# Minibinder variants against a Rho-binding antiterminator

The target was the Rho-binding antiterminator from Chromatiaceae.

Target sequence: MPDYIPINCNFHDQLEALATLRKQCHIFYQTMDGKIIETLDTITDIYTKNQEEFTVLGSGEIIRLDRLLEVDGQSYLEMKTSGDS

Starting binder sequence: SEAERIVREAESEADMERALMDLVRRVVRGGLSAENRLTIDLLFLKFPHASREDRSIAAAIYAQ

Co-folded model of the target and the binder:
Amino acid sequence: MPDYIPINCNFHDQLEALATLRKQCHIFYQTMDGKIIETLDTITDIYTKNQEEFTVLGSGEIIRLDRLLEVDGQSYLEMKTSGDS
Amino acid sequence: SEAERIVREAESEADMERALMDLVRRVVRGGLSAENRLTIDLLFLKFPHASREDRSIAAAIYAQ
């Protein structure tokens, strides 16, 4: 698995809100072997282990937050909004 | 072609990253077409200093 890149606070807050609401949403994520998966599921937990953050889906799938490509219409672009316009 | 238009219209790294995410959605749903592969090739020619994460996403698209 590649080195962890922390996601920005706004994306993290959105994930926590979705977990609280138990909202079923479209999730695109990259697996450890590089495959991209689209699923319709809920976020049930978010936790930290060894300075890396993870989410647990309703299916039981565990995904490191930097492998999330888009959740509920929010893309990785929001993780990188560092001021170029 | 659509590939050339997408690349021409991507004027910043943010535009390039948005184009990559659009390709992710298309490829996951419909597979990798020759035109989508060309679009990725041309995007990285235009933005050779793309981030490690952008390159990882492109690699995932190619593997589909």

All structures and binding outcomes were predicted from models of the complex, not measured.

## Round 1: Arg25Asn + Ser56Tyr

In the binder's helix 2, Arg25 lay against target Phe28 and formed a salt bridge with target Glu70. In helix 4, Ser56 hydrogen-bonded to target Gln30. Predicted binding was reduced, and the starting design remained the parent sequence. The variant could not be placed reliably on the target. Either the lost charge or the bulky tyrosine could have been responsible.

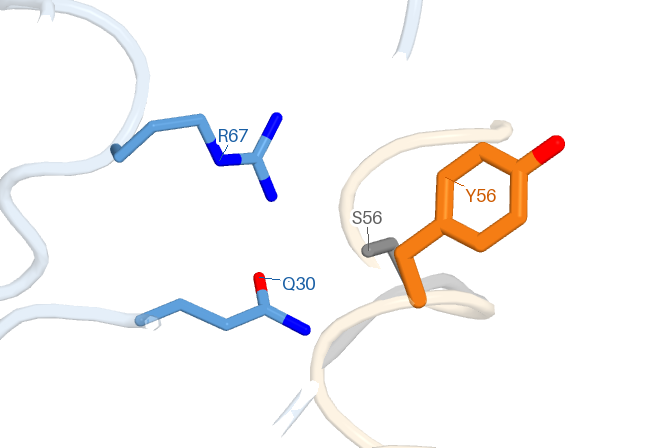
Ser56Tyr overlaid on the parent's pose, with the old side chain gray, the new one orange, and target Gln30 and Arg67 blue. In every panel, a dashed line is a polar contact in that particular model; the text follows the consensus of the predictions, so the two can differ.

## Round 2: Val24Phe + Ile61Trp

Binder Val24 (helix 2) rested on target Ile36, which Ile61 (helix 4) only grazed. The pair reduced predicted binding and left the binding mode uncertain. Two large aromatic rings may have crowded the target strand carrying Ile36.

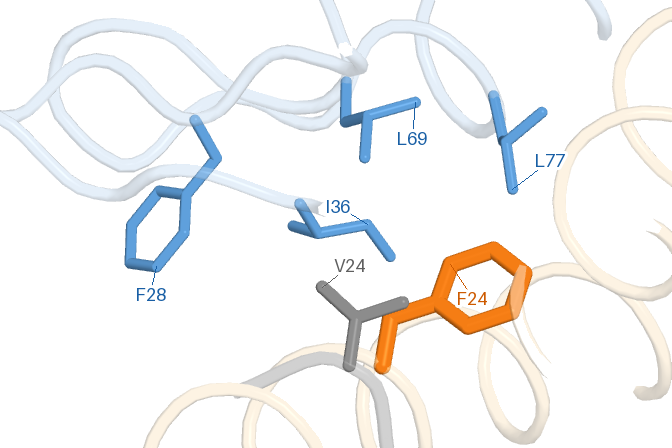
Val24Phe with target Phe28, Ile36, Leu69 and Leu77.

## Round 3: Glu17Arg + Asp54Leu

Binder Glu17 (helix 2) and Asp54 (helix 4) both formed salt bridges with target Lys80, and Glu17 also touched target Leu77. Predicted binding was reduced, with no dependable model of the complex. Removing both acids and bringing a positive charge toward the lysine probably spoiled the charge match.

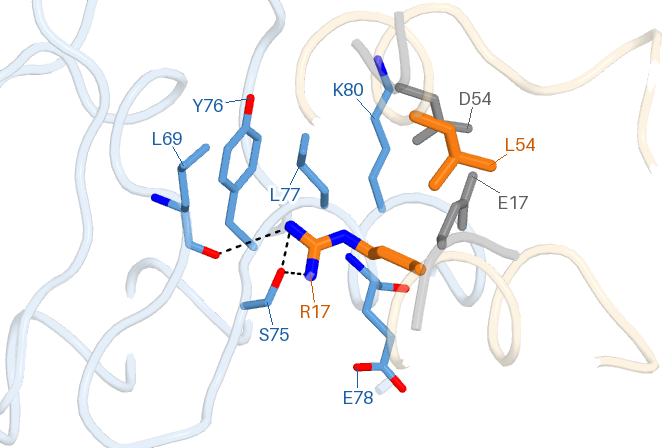
Glu17Arg + Asp54Leu near target Tyr76, Leu77 and Lys80.

## Round 4: Arg25Lys + Arg29Gln

On binder helix 2, Arg25 contacted target Phe28 and Glu70, while Arg29 paired with target Glu38. Predicted binding was essentially unchanged, so the parent sequence stayed. Lys25 preserved both the packing and the salt bridge, whereas Gln29 made no lasting contact. Nearby contacts shifted in both directions, including a new hydrogen bond from binder Gln64 to the target's Ile36 backbone. Lysine seemed an adequate stand-in at position 25, and the Glu38 bridge appeared dispensable or compensated.

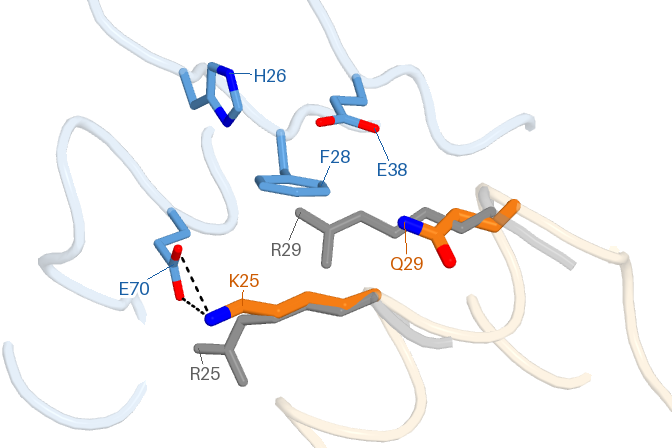
Arg25Lys + Arg29Gln with target His26, Phe28, Glu38 and Glu70.

## Round 5: Glu53Leu + Asp54Ala

On binder helix 4, Glu53 brushed target Tyr76 and Lys80, and Asp54 paired with that lysine. These substitutions reduced predicted binding, and no clear docking arrangement emerged. As in round 3, losing Asp54 was a plausible cause, although neither round isolated it.

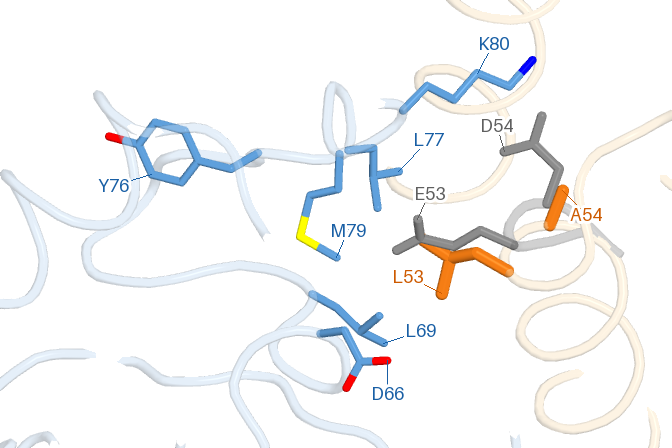
Glu53Leu + Asp54Ala near target Asp66, Tyr76 and Lys80.

## Round 6: Arg18Leu + Met21Lys

In binder helix 2, Arg18 had no persistent target contact, while Met21 nestled against target Phe28, Leu69 and Glu70. The result was reduced predicted binding, without a trustworthy placement. Lys21 was the likelier culprit, since burying a charge against a largely nonpolar patch is costly.

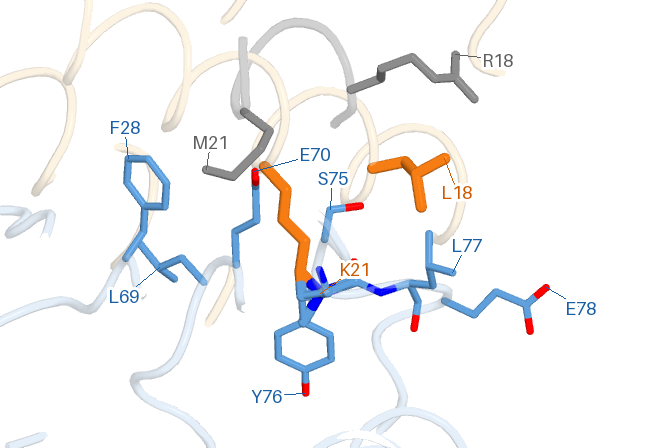
Arg18Leu + Met21Lys with target Phe28, Leu69, Glu70 and Leu77.

## Round 7: Glu17Asp + Arg52Ile

Binder Glu17 contacted target Leu77 and Lys80, and Arg52 (helix 4) just reached target Asp3. Predicted binding stayed about the same, and neither substitution was kept. Asp17 retained the packing and the salt bridge, suggesting that a shorter acid could serve. Ile52 found no stable partner, while contacts appeared elsewhere, including binder Leu20 against target Leu77.

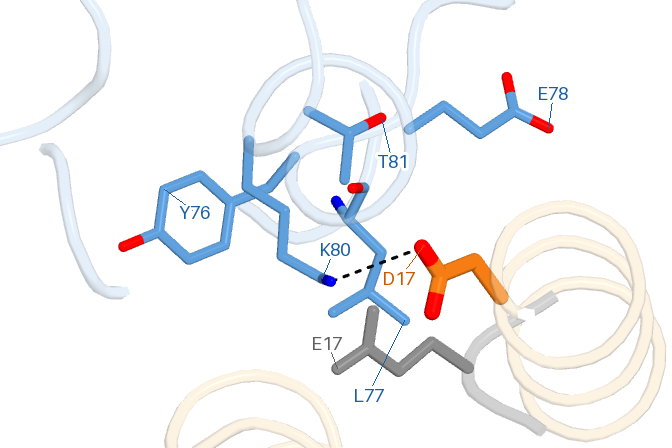
Glu17Asp beside target Tyr76, Leu77 and Lys80.

## Round 8: Arg29Met + Ile61Trp

Binder Arg29 formed a salt bridge with target Glu38, and Ile61 skimmed target Ile36. Predicted binding was reduced, and the binder's position was poorly defined. Because losing the Arg29 bridge had been tolerated in round 4, suspicion fell on the bulky tryptophan shared with round 2.

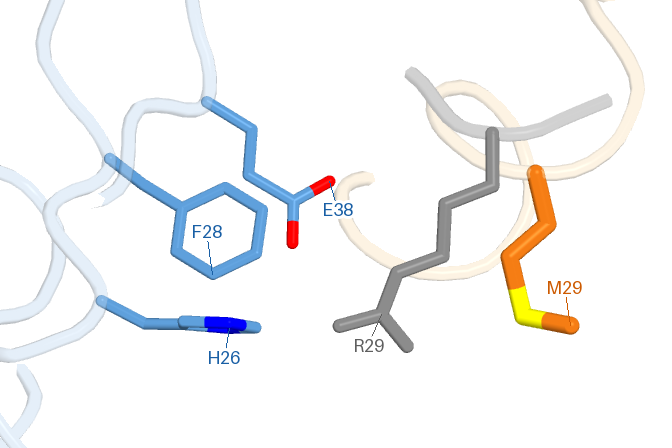
Arg29Met overlaid on the parent's pose, with target His26, Phe28 and Glu38.

## Round 9: Met21His + Ser56Asp

Binder Met21 sat on the target patch around Phe28 and Leu69, and Ser56 hydrogen-bonded to target Gln30. This combination reduced predicted binding and gave no reliable contacts to inspect. A rigid, polar histidine may have fitted the patch less well than flexible methionine, though Asp56 could also have contributed.

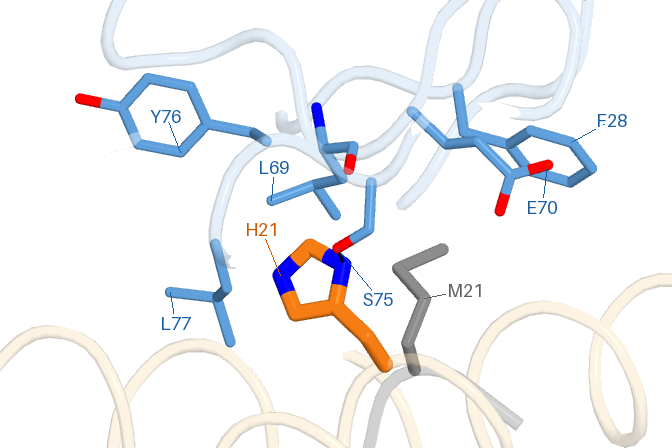
Met21His among target Phe28, Leu69, Glu70 and Tyr76.

## Round 10: Glu17Val + Arg25Leu

Binder Glu17 and Arg25 formed salt bridges with target Lys80 and Glu70, respectively, and leaned on target Leu77 and Phe28. With both replaced, predicted binding was reduced and the geometry of the complex was uncertain. Nonpolar side chains apparently could not make up for the lost charge pairing.

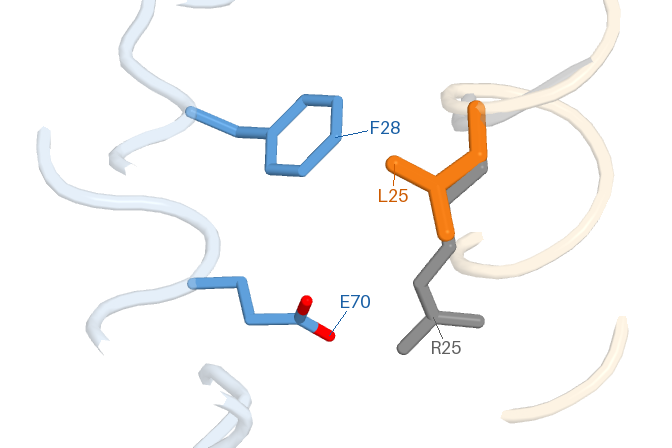
Arg25Leu overlaid on the parent's pose, with target Phe28 and Glu70.

## Round 11: Glu17Asp + Met21Tyr

Binder Glu17 met target Leu77 and Lys80, while Met21 lay against target Phe28, Leu69 and Glu70. Predicted binding was reduced, and the variant had no convincing orientation. Asp17 had been tolerated in round 7, so the likelier problem was tyrosine's broad ring and hydroxyl in the methionine's site.

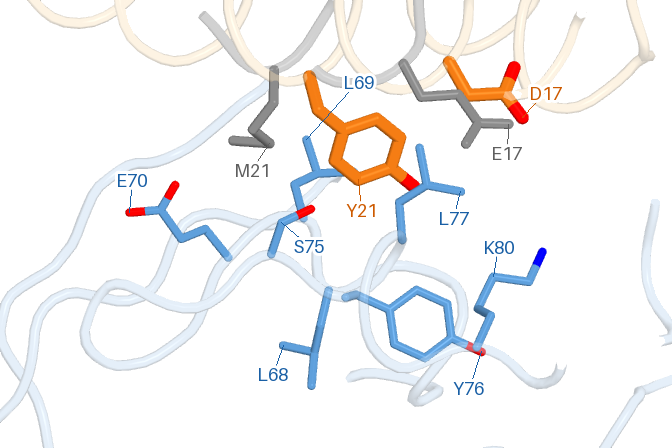
Glu17Asp + Met21Tyr with target Leu69, Glu70, Leu77 and Lys80.

## Round 12: Glu53Arg + Ile61Leu

Both binder residues made only glancing contact, Glu53 with target Tyr76 and Lys80, and Ile61 with target Ile36. Predicted binding was greatly improved, and the variant became the parent sequence.

Arg53 lay against target Tyr76 and hydrogen-bonded to the backbone of target Asp66. Leu61 settled onto target Ile36, while binder Ala60 lost contact with target Gln30. Turning marginal positions on helix 4 into packing contacts probably explained the gain, with leucine's different branching perhaps improving its reach. Neither substitution could be credited alone.

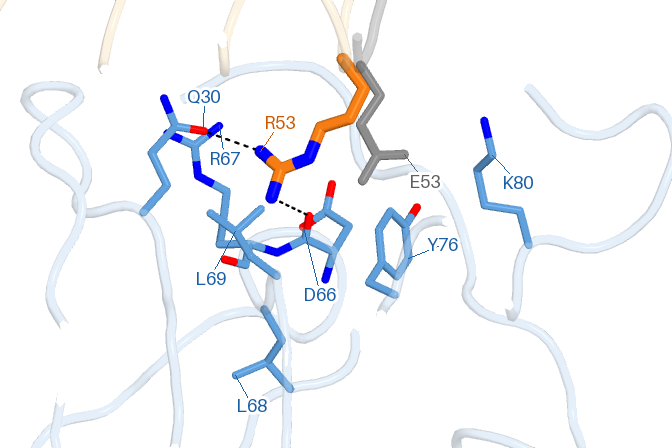
Glu53Arg with target Asp66, Tyr76 and Lys80.

## Round 13: Arg53Val

The binder's new Arg53 contacted target Tyr76 and the backbone of target Asp66. Valine improved predicted binding and was carried forward. It gave up the hydrogen bond but stayed against Tyr76. Binder Arg52 now hydrogen-bonded to the target's Asp3 backbone and touched its Ile5, and binder Val24 reached target Phe28. A compact nonpolar group apparently suited the tyrosine ring and may have let neighboring residues seat better.

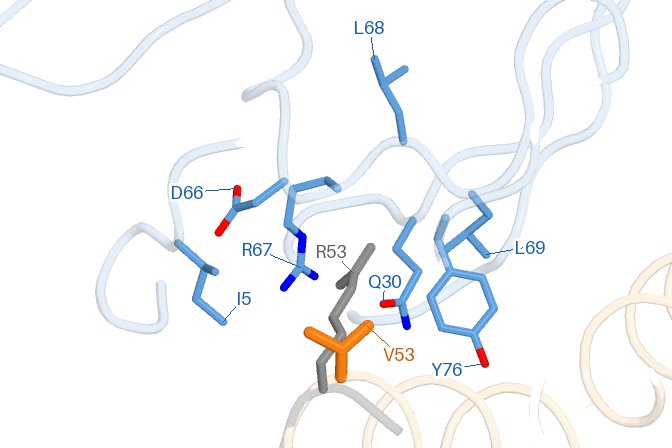
Arg53Val near target Ile5, Asp66, Leu69 and Tyr76.

## Round 14: Val28Ile

Binder Val28, on helix 2, rested against target Phe28 and Ile36. The substitution left predicted binding roughly unchanged and was not retained. Ile28 touched the same residues, but binder Leu61 lost its contact with target Ile36, so the extra carbon may simply have redistributed the packing.

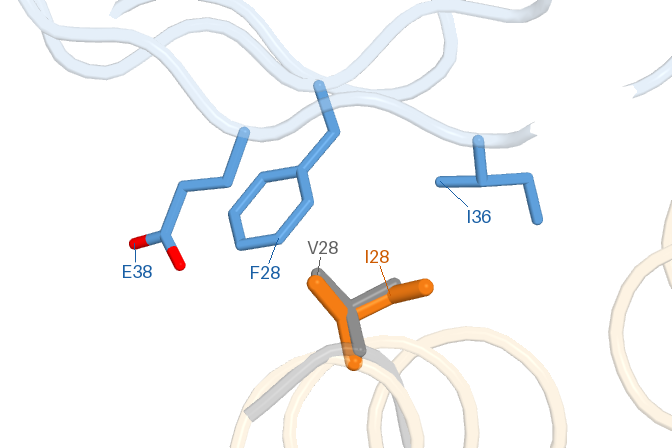
Val28Ile with target Phe28, Ile36 and Glu38.

## Round 15: Arg18Tyr

In the current parent sequence, binder Arg18 lay against target Leu77. Tyrosine reduced predicted binding, even though it kept that contact and added a hydrogen bond to target Glu78. The contacts did not explain this result.

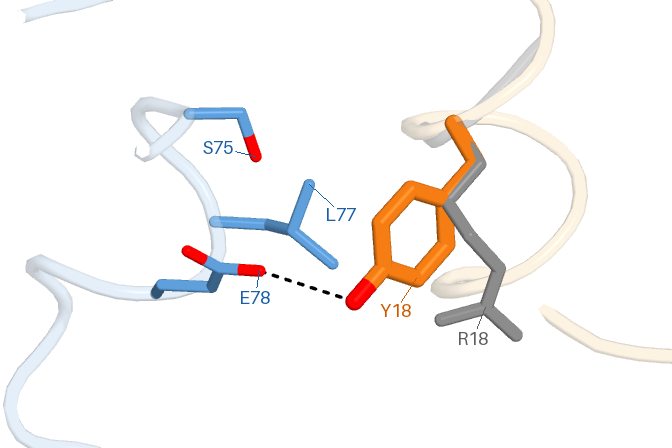
Arg18Tyr beside target Ser75, Leu77 and Glu78.

## Round 16: Ser56Glu + Ala60Gly

On binder helix 4, Ser56 hydrogen-bonded to target Gln30 through both backbone and side chain, and Ala60 touched target Ile36. Predicted binding was improved, and both substitutions entered the parent sequence.

Glu56 kept the backbone bond, reached target Pro2 and formed a salt bridge with target Arg67. Gly60 only skirted the target's Gln30, Gly34 and Ile36, while binder Met21 gained contact with target Ser75. The new charge pair was the most plausible benefit, although glycine may also have allowed a closer approach. Aspartate at position 56 in round 9 was no clean comparison, being shorter and accompanied by Met21His.

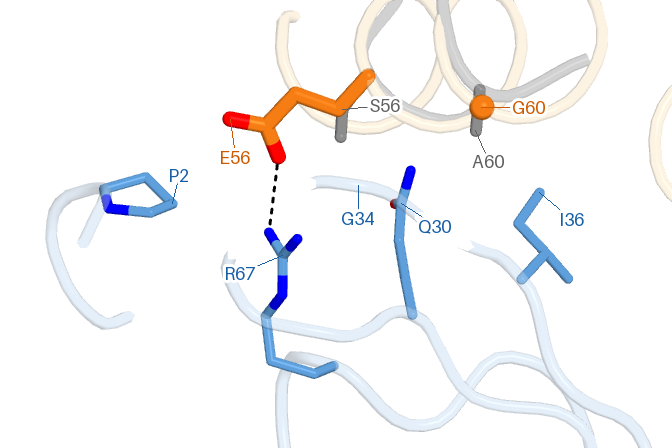
Ser56Glu + Ala60Gly with target Pro2, Gln30, Gly34, Ile36 and Arg67.

## Round 17: Glu17Arg + Ile57Met

Binder Glu17 paired with target Lys80 and lay along target Tyr76 and Leu77. Ile57, on helix 4, pressed against target Leu69 and Tyr76. Predicted binding was greatly reduced. Arg17 still touched Leu77 but put a positive charge near Lys80, and Met57 kept Leu69 while trading Tyr76 for Leu77. Charge repulsion and lost packing around Tyr76 were both likely costs.

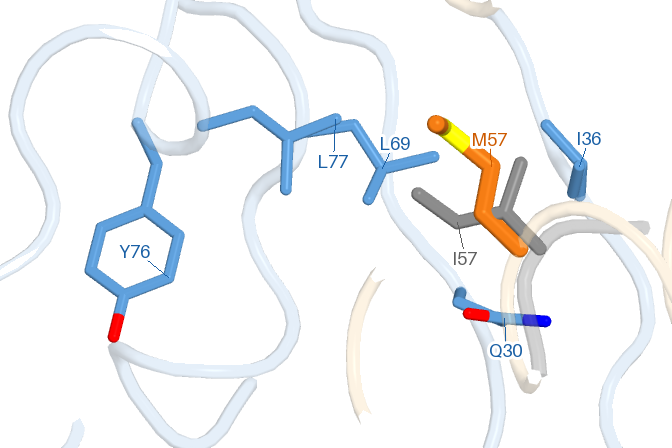
Ile57Met among target Leu69, Tyr76 and Leu77.

## Round 18: Arg18Val + Ile57Asn

Binder Arg18 touched target Leu77, and Ile57 covered target Leu69 and Tyr76. The pair sharply reduced predicted binding. Val18 contacted target Glu78 instead, and Asn57 retained only Leu69. Binder Leu20 and Met21 reached target Leu77, but target Tyr76 lost its contacts with binder Glu17 and Asp54, and binder Val24 left target Phe28. A polar amide at position 57 probably disrupted this hydrophobic cluster, although losing Arg18 may have added to the cost.

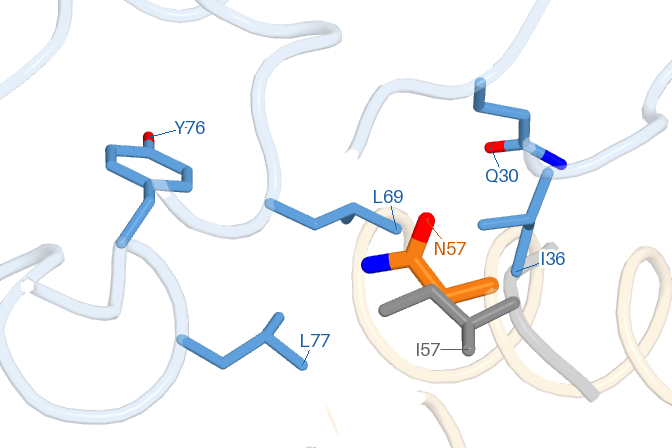
Ile57Asn with target Gln30, Ile36, Leu69, Tyr76 and Leu77.

## The best design and what the target favored

The best design came from round 16. It differed from the start by Glu53Val + Ser56Glu + Ala60Gly + Ile61Leu, all on helix 4, and its predicted binding was greatly improved.

Final binder sequence: SEAERIVREAESEADMERALMDLVRRVVRGGLSAENRLTIDLLFLKFPHASRVDREIAAGLYAQ

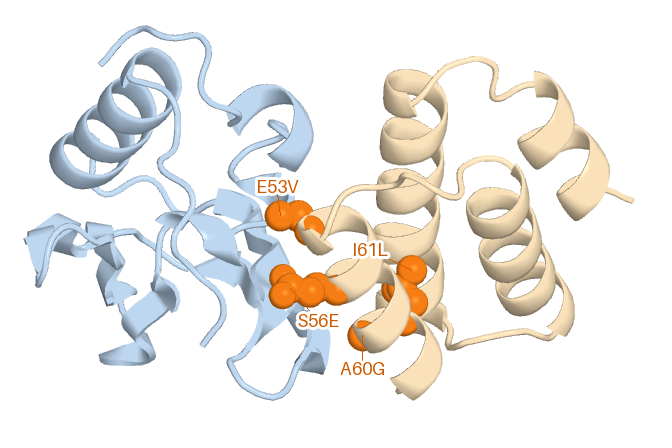
The final complex, with the target pale blue, the binder pale orange and the side chains that differ from the start as orange spheres.

The predictions favored a nonpolar core of modestly sized side chains over target Phe28, Ile36, Leu69 and Tyr76. Binder helix 2 supplied Met21, Val24 and Val28, with isoleucine also tolerated at 28. Helix 4 supplied Val53, Ile57 and Leu61, alongside a small residue at 60.

Around that core, they favored complementary charges: an acid at binder position 17 for target Lys80, arginine or lysine at 25 for target Glu70, and glutamate at 56 for target Arg67. In the final model, binder Asp54 hydrogen-bonded to target Tyr76, Arg18 lay on target Leu77, and Arg52 and Gln64 bonded to the target backbone at Asp3 and Ile36. The bridge from binder Arg29 to target Glu38 seemed less important.

The predictions disfavored tyrosine at binder position 18 and, on evidence from paired substitutions only, large aromatics at 24 or 61, polar or charged residues at 21, methionine or asparagine at 57, and loss of the charges at 17, 25 or 54.